Changing a nanobody against an SF4 helicase domain-containing protein

The target, an SF4 helicase domain-containing protein from unclassified Sporosarcina (possibly a single domain of it): MGKSTYLQQKTLADALGANVYLALYRNSPGDDDEGDEVADYTRLPVTFTTPARKKALMMCENSNIVTFPPKSGGYGTITHVGLRDAEVGGNLLYYAQLKRAIRSTNDKTAVEFLAGELKVSED

The starting nanobody, numbered sequentially like the target: QVQLQESGGGLVQAGGSLRLSCVASGRTDGIAFTVWFRQAPGKERKFVAAIAGVYTDYAESVKGRFTISRDNAKNTVHLQMNSLKPEDTAVYYCHSYDQRIRRDYWGKGTQVTVSS

Computed backbone of the complex, before any changes:
């Protein structure tokens, strides 16, 4: 069964149109949401562009900068991110391995994702 | 541009309280977070507390004694310091980060001295 352009757009818009939070993981959450999420921090809100065709993929990307402040004890080694539907608890929507792990082992530096760095596609 | 000015430091006896203020002036709409650091003579600057929106975080050594808060109407971040100890003696610095232009701002610091 193929997925129509309409459904590709609808799927992204419904999942990412509102109430999306960026979560940080030290290993993959996987499809079953069983990852090692960073402890003692707060997930931050993230917004996405309207889904549009870019080359062969229906795609959107984050439209805001997301900056996690310096944290007591740091964030650890962050290998994955997840998009969740709540600040606390909730459901995992999308996840990905970072191109490069982020090492945050002290309490003096922020962890930042620039606009356009978080890309989500449907096919 | 953002300018930060700390106030509220001083001399206090152990067990006492102080309230620090960090007033931000200028273009503050890009500020993602504000952090209080402290530095004792001859030591490295250390994290005390951070605020980003409603999120707050504290060093273990100050949890339960210090409270960070923000007054949005006055562009001011406060650090309420209760049950002060001699080891809290330091210069306290306010640090804000503007994520839109990716620039750090620091205040000049305010001295807190806790006598035994």

Nothing here is measured in the lab: every structure and every effect on binding is a computed prediction.

1. The first mutant carries D57E in the binder's CDR2. The starting nanobody, our working design, has no reliable placement on the target, so D57 has no known partners. The mutant is predicted to bind more loosely. Glutamate keeps the charge and adds a methylene, but with neither version placed, contacts cannot explain the loss.

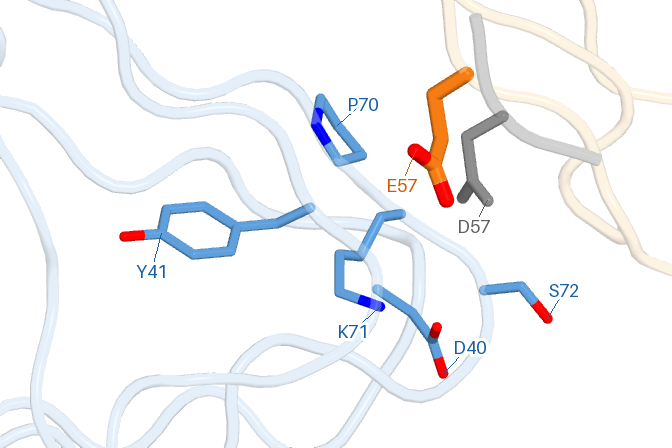
D57E near target residues Y41, K71 and S72, with the old side chain gray, the new one orange and the target's residues blue. Throughout, dashed lines are the polar contacts of just the one model drawn; the text counts only contacts that most of the models share.

2. F33M+R100F replaces a CDR1 ring with a flexible chain and a CDR3 charge with a ring, both at positions with undefined contacts. In the prediction, the pair seems to hurt binding. The pose stays uncertain, and the two effects cannot be separated.

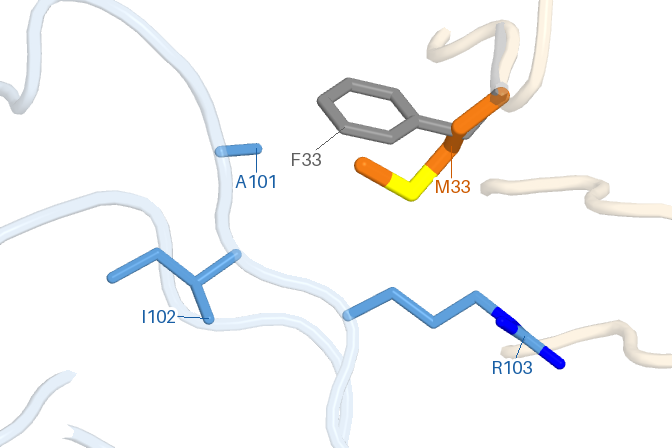
F33M near target A101, I102 and R103, with the old binder laid onto the new pose.

3. F33W+A50F enlarges residues in CDR1 and CDR2, neither with established partners. The modelled binder holds the target more loosely than the working design does. The extra aromatic surface brings no settled interface, and either change could be responsible.

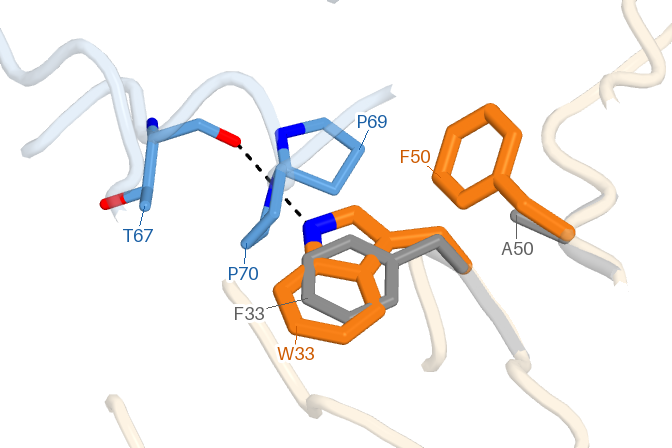
F33W+A50F near target T67, P69 and P70, with the old binder laid onto the new pose.

4. Q99Y swaps a CDR3 amide, whose contacts are unknown, for an aromatic ring. Predicted binding is weaker. The mutant cannot be placed with confidence either, which leaves the cause open.

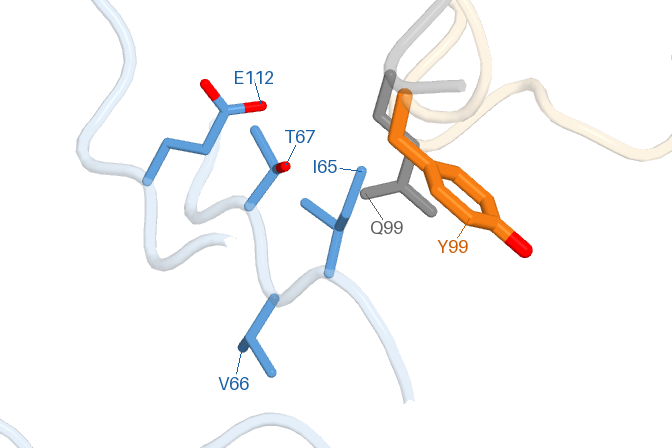
Q99Y beside target I65, V66, T67 and E112.

5. A50Y+Y55H adds a large ring at one unplaced CDR2 position and shrinks the ring at another. On this prediction, the pair would weaken binding. No dependable contacts emerge to say which change matters.

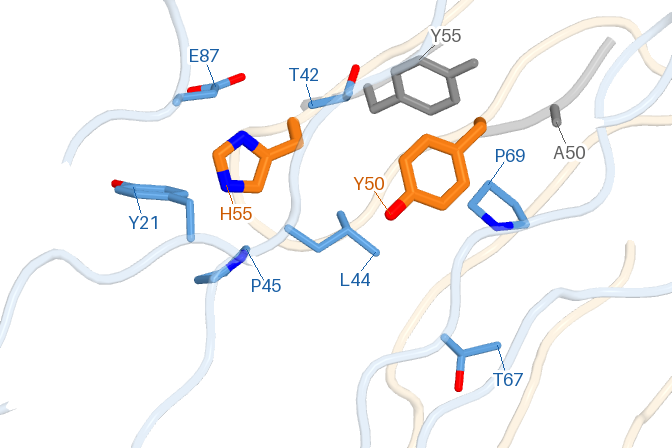
A50Y+Y55H with target T42, L44, P45, T67 and P69.

6. Q99T puts a short, branched polar residue in place of the same CDR3 glutamine. The mutant is expected to be looser than the working design, and its pose is again unresolved. Both a larger and a smaller replacement fall short, hinting that glutamine suits this position.

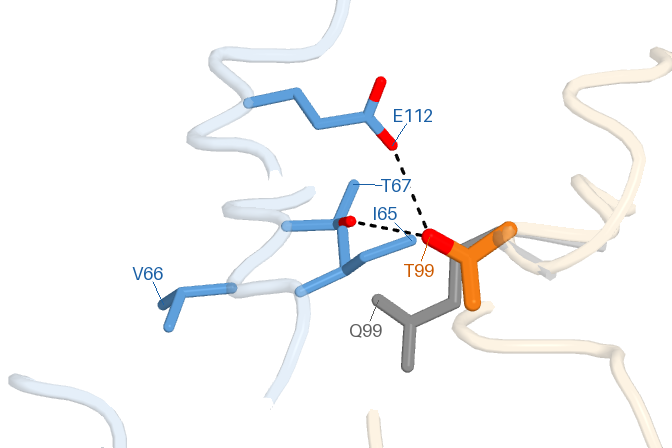
Q99T beside target I65, V66, T67 and E112.

7. Y97L trades a CDR3 tyrosine, also without assigned contacts, for a smaller aliphatic residue. The prediction suggests that this helps binding, and the mutant becomes the working design. The nanobody now has a credible pose, in which L97 just grazes the target's T67, A110 and E112. Such light contact hardly explains the gain; perhaps removing the rigid ring lets the neighbouring residues settle.

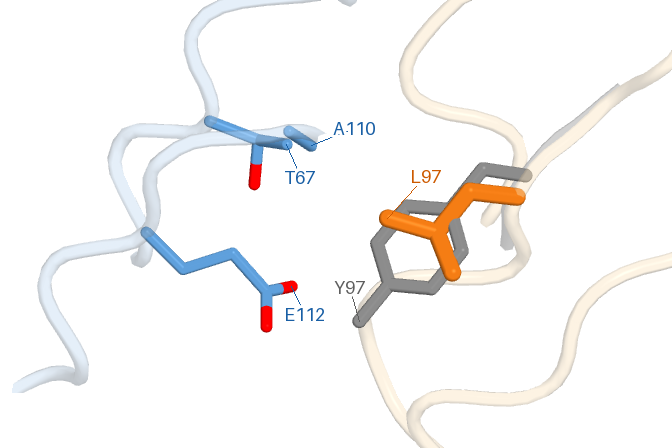
Y97L beside target T67, A110 and E112.

8. F33E puts a carboxylate in CDR1, where the phenylalanine rests against the target's T67, P69, P70 and A110. The binder's predicted hold is far looser, and its pose is no longer trustworthy. Prolines and methyl groups make a good bed for a ring but probably offer little to offset burying a charge.

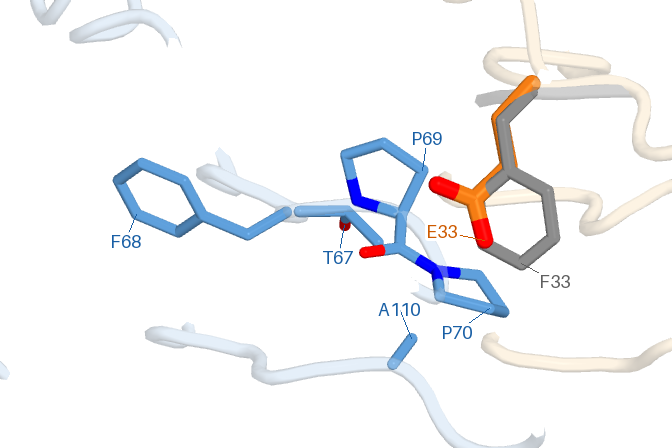
F33E laid onto the earlier design's pose, near target T67, P69, P70 and A110.

9. F33L+Y58N replaces that same ring along with a CDR2 tyrosine that only brushes the target's S72. Computed binding is much weaker, with no clear placement. F33 has more contacts to lose, and leucine lacks its flat face, but Y58N may share the blame.

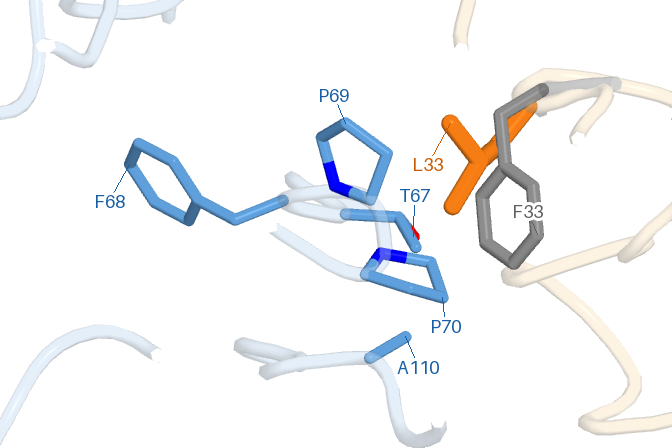
F33L laid onto the earlier design's pose, near target T67, P69, P70 and A110.

10. F33H offers the target's T67, P69, P70 and A110 a five-membered ring in place of phenylalanine. On this prediction, binding would be much weaker, and the pose becomes uncertain. Aromaticity alone seems insufficient: histidine is smaller, and its ring nitrogens may suit this largely nonpolar patch poorly.

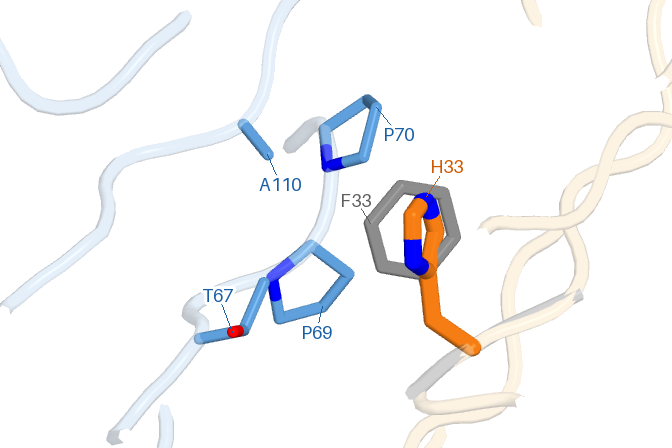
F33H laid onto the earlier design's pose, near target T67, P69, P70 and A110.

11. F33Y+V35R adds a hydroxyl to the ring on that patch and puts arginine in place of a CDR1 valine lying against the target's P70. The mutant is predicted to be far looser and has no dependable pose. A long, charged residue could crowd the proline, though this mutant alone cannot separate the two changes.

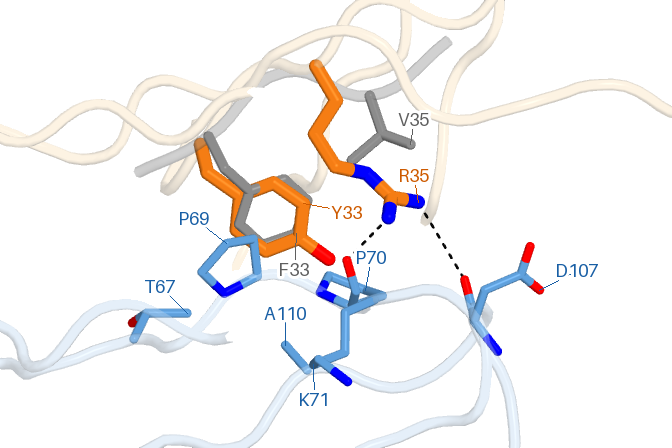
F33Y+V35R with target T67, P69, P70, K71, D107 and A110.

12. F33Y now comes alone, again at the ring touching the target's T67, P69, P70 and A110. It seems to help predicted binding and joins Y97L in the working design. Tyrosine touches the same four residues, so the contacts do not reveal what the hydroxyl adds. The comparison does point to V35R as the damaging change in the previous mutant.

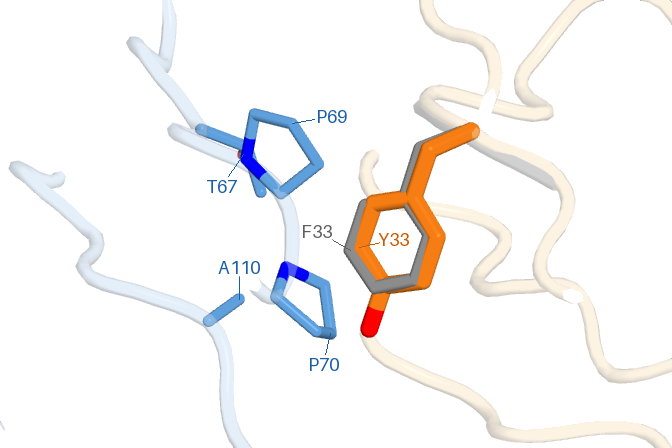
F33Y beside target T67, P69, P70 and A110.

13. Y55T shortens a CDR2 residue that lies across the target's Y41, T42 and P69. The modelled binder holds on far more loosely, and its placement falls into doubt. Threonine keeps a hydroxyl but probably cannot span the two target loops that the ring connects.

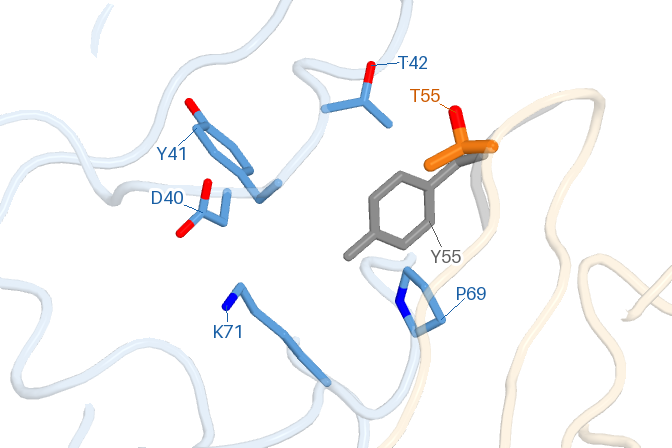
Y55T laid onto the earlier design's pose, near target Y41, T42, P69 and K71.

14. A52G+A59V alters two CDR2 alanines: A52 sits against the target's P69, while A59 only skims its S72. Predicted binding is much weaker, and no reliable pose remains. Glycine removes a packing methyl and valine adds bulk, either of which could unsettle the loop.

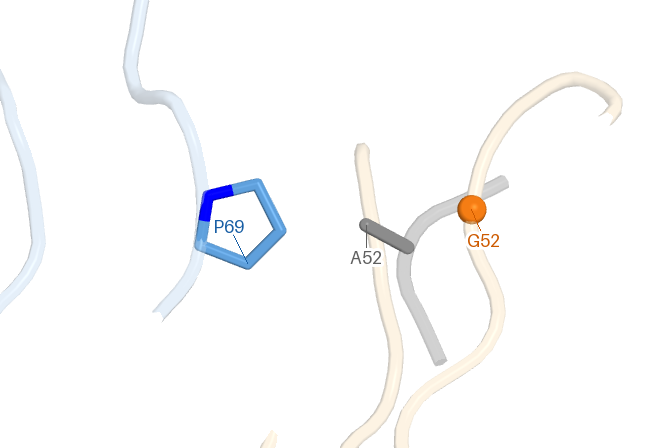
A52G beside target P69.

15. A32G removes a CDR1 methyl group that touches the target's T67. On this prediction, binding would weaken sharply, and the binder cannot be confidently placed. That is a large price for one carbon, so the added backbone freedom next to binder Y33 may matter too.

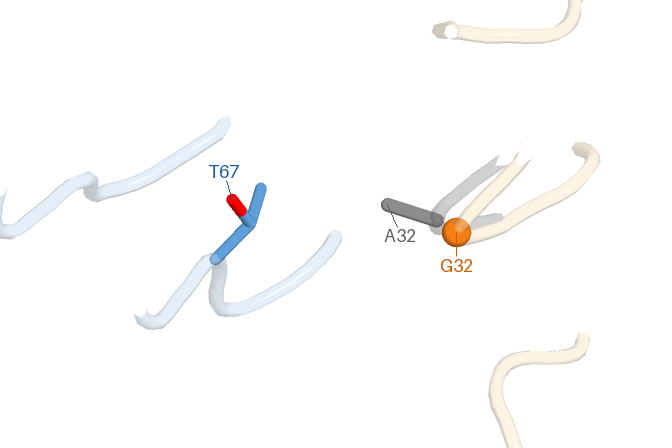
A32G laid onto the earlier design's pose, near target T67.

16. D57N+Q99R changes two hydrogen-bonding residues. Binder D57 bonds to the backbone of the target's S72, and binder Q99 bonds to its T67 while leaning on its I65. The mutant is expected to be far looser. Both bonds disappear: N57 only grazes the target's K71 and S72, and R99 keeps just the I65 contact. Elsewhere, binder Y55 slides from the target's Y41 and P69 to its L44 and P45, binder A50 meets P69, and binder R102 leaves the target's L114. The lost bonds plausibly help fix the binder's position, though their separate roles are unknown.

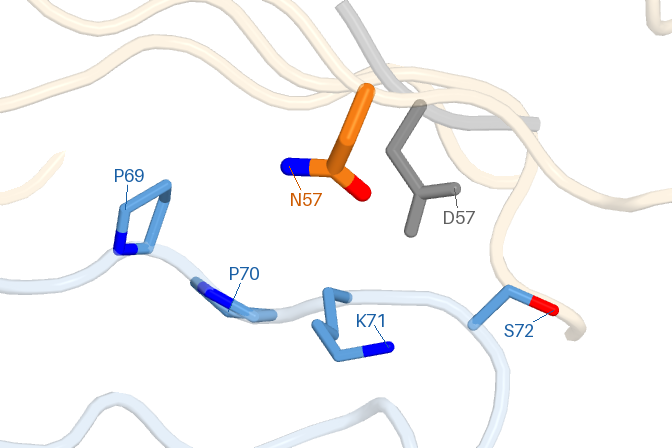
D57N beside target P69, P70, K71 and S72.

17. Y55W+L97R enlarges the CDR2 ring on the target's Y41, T42 and P69, and replaces the CDR3 leucine lightly touching its T67 and E112. The prediction is that the pair helps binding greatly, and both changes enter the working design. W55 keeps the tyrosine's partners and also reaches the target's K71. R97 presses against the target's E112 and forms a salt bridge with it, while binder Q99 now also packs against the target's T67. Broader ring coverage and charge pairing are both plausible reasons, and neither can be credited alone.

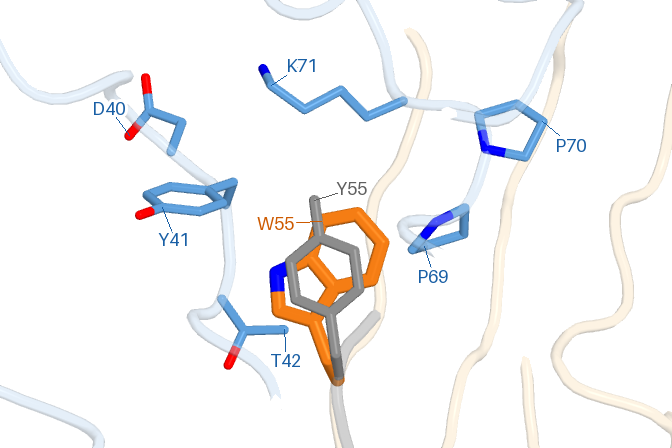
Y55W beside target Y41, T42, P69 and K71.

18. Y33F+D57Y removes the hydroxyl from the ring on the target's T67, P69, P70 and A110, and replaces the aspartate that touches its K71 and bonds to its S72 backbone. The computed hold is far looser. F33 keeps the same partners, but Y57 loses the hydrogen bond and lies on the target's Y41 and P69. Binder W55 leaves those two residues and K71 for the target's E87, and binder F47 gains a backbone hydrogen bond to the target's D107. The new ring appears to displace W55, although undoing the favorable F33Y may also contribute.

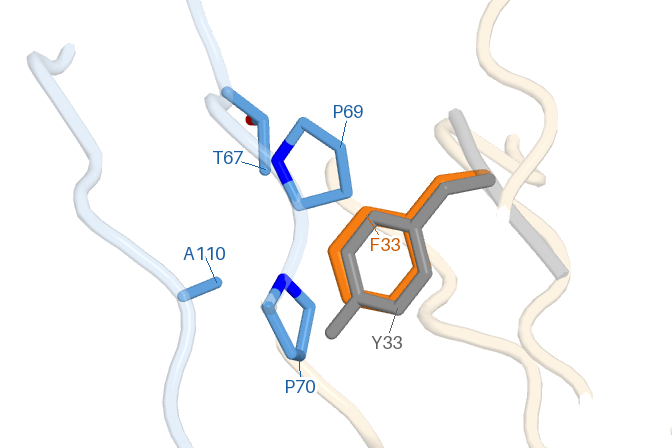
Y33F beside target T67, P69, P70 and A110.

19. W55G removes the side chain covering the target's Y41, T42, P69 and K71. Predicted binding is weaker, with G55 making only faint contact with T42. Lost packing is the likely reason. The drop is milder than for Y55T, perhaps because the binder now has the R97 salt bridge, though the two mutants differ in more than one way.

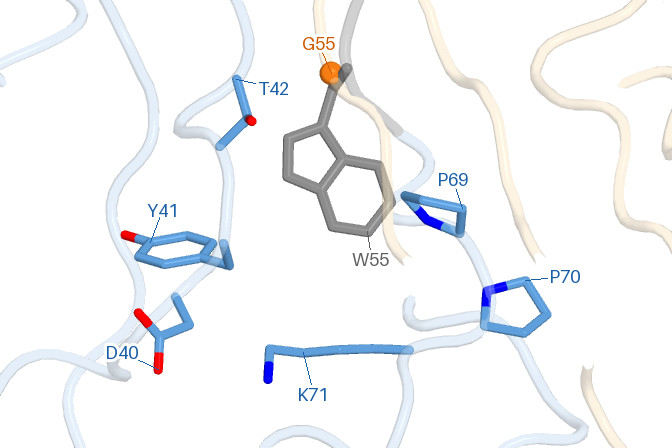
W55G beside target Y41, T42, P69 and K71.

The best design is mutant 17, which differs from the start by F33Y+Y55W+Y97R. It has a confident modelled interface and is predicted to bind far more tightly than the starting nanobody.

Its sequence: QVQLQESGGGLVQAGGSLRLSCVASGRTDGIAYTVWFRQAPGKERKFVAAIAGVWTDYAESVKGRFTISRDNAKNTVHLQMNSLKPEDTAVYYCHSRDQRIRRDYWGKGTQVTVSS

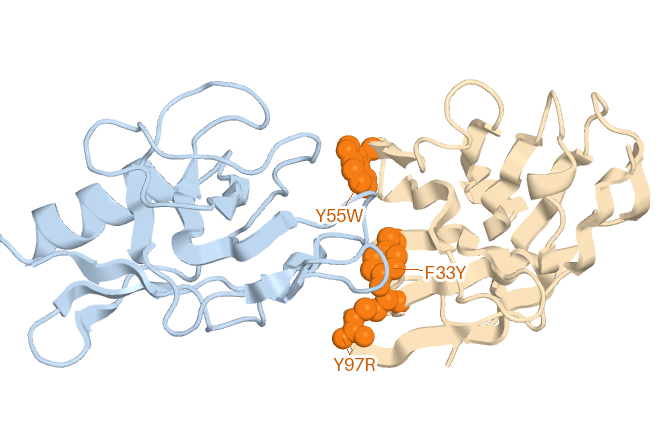
The final complex, with the target pale blue, the binder pale orange and the side chains that differ from the start as orange spheres.

On this target, the predictions favor large aromatic rings around the loop holding P69 and P70. Binder position 33 does best with tyrosine, ahead of phenylalanine, while glutamate and histidine fare badly. Position 55 favors a broad ring, tryptophan in the best design, reaching from the target's Y41 and T42 to its P69 and K71. Small nonpolar residues fill in nearby: binder A32 on the target's T67, V35 on its P70 and A52 on its P69.

Around that core, the predictions favor well-matched polar partners. Binder D57 hydrogen-bonds to the target's S72 backbone and Q99 to its T67, and every mutant replacing either does worse. Binder R97 and R102 both form salt bridges with the target's E112, and R102 also lies against its I65 and L114. The framework contributes too, though no mutant tests it: binder F37 and R45 meet the target's K108, and F47 covers its P70, K71, S72 and D107.

The predictions argue against shrinking the rings at 33 and 55, placing charge against the prolines at 33 or 35, and putting glycine at 32. Less certainly, since those changes come only in pairs, they also discourage glycine at 52 and a competing ring at 57.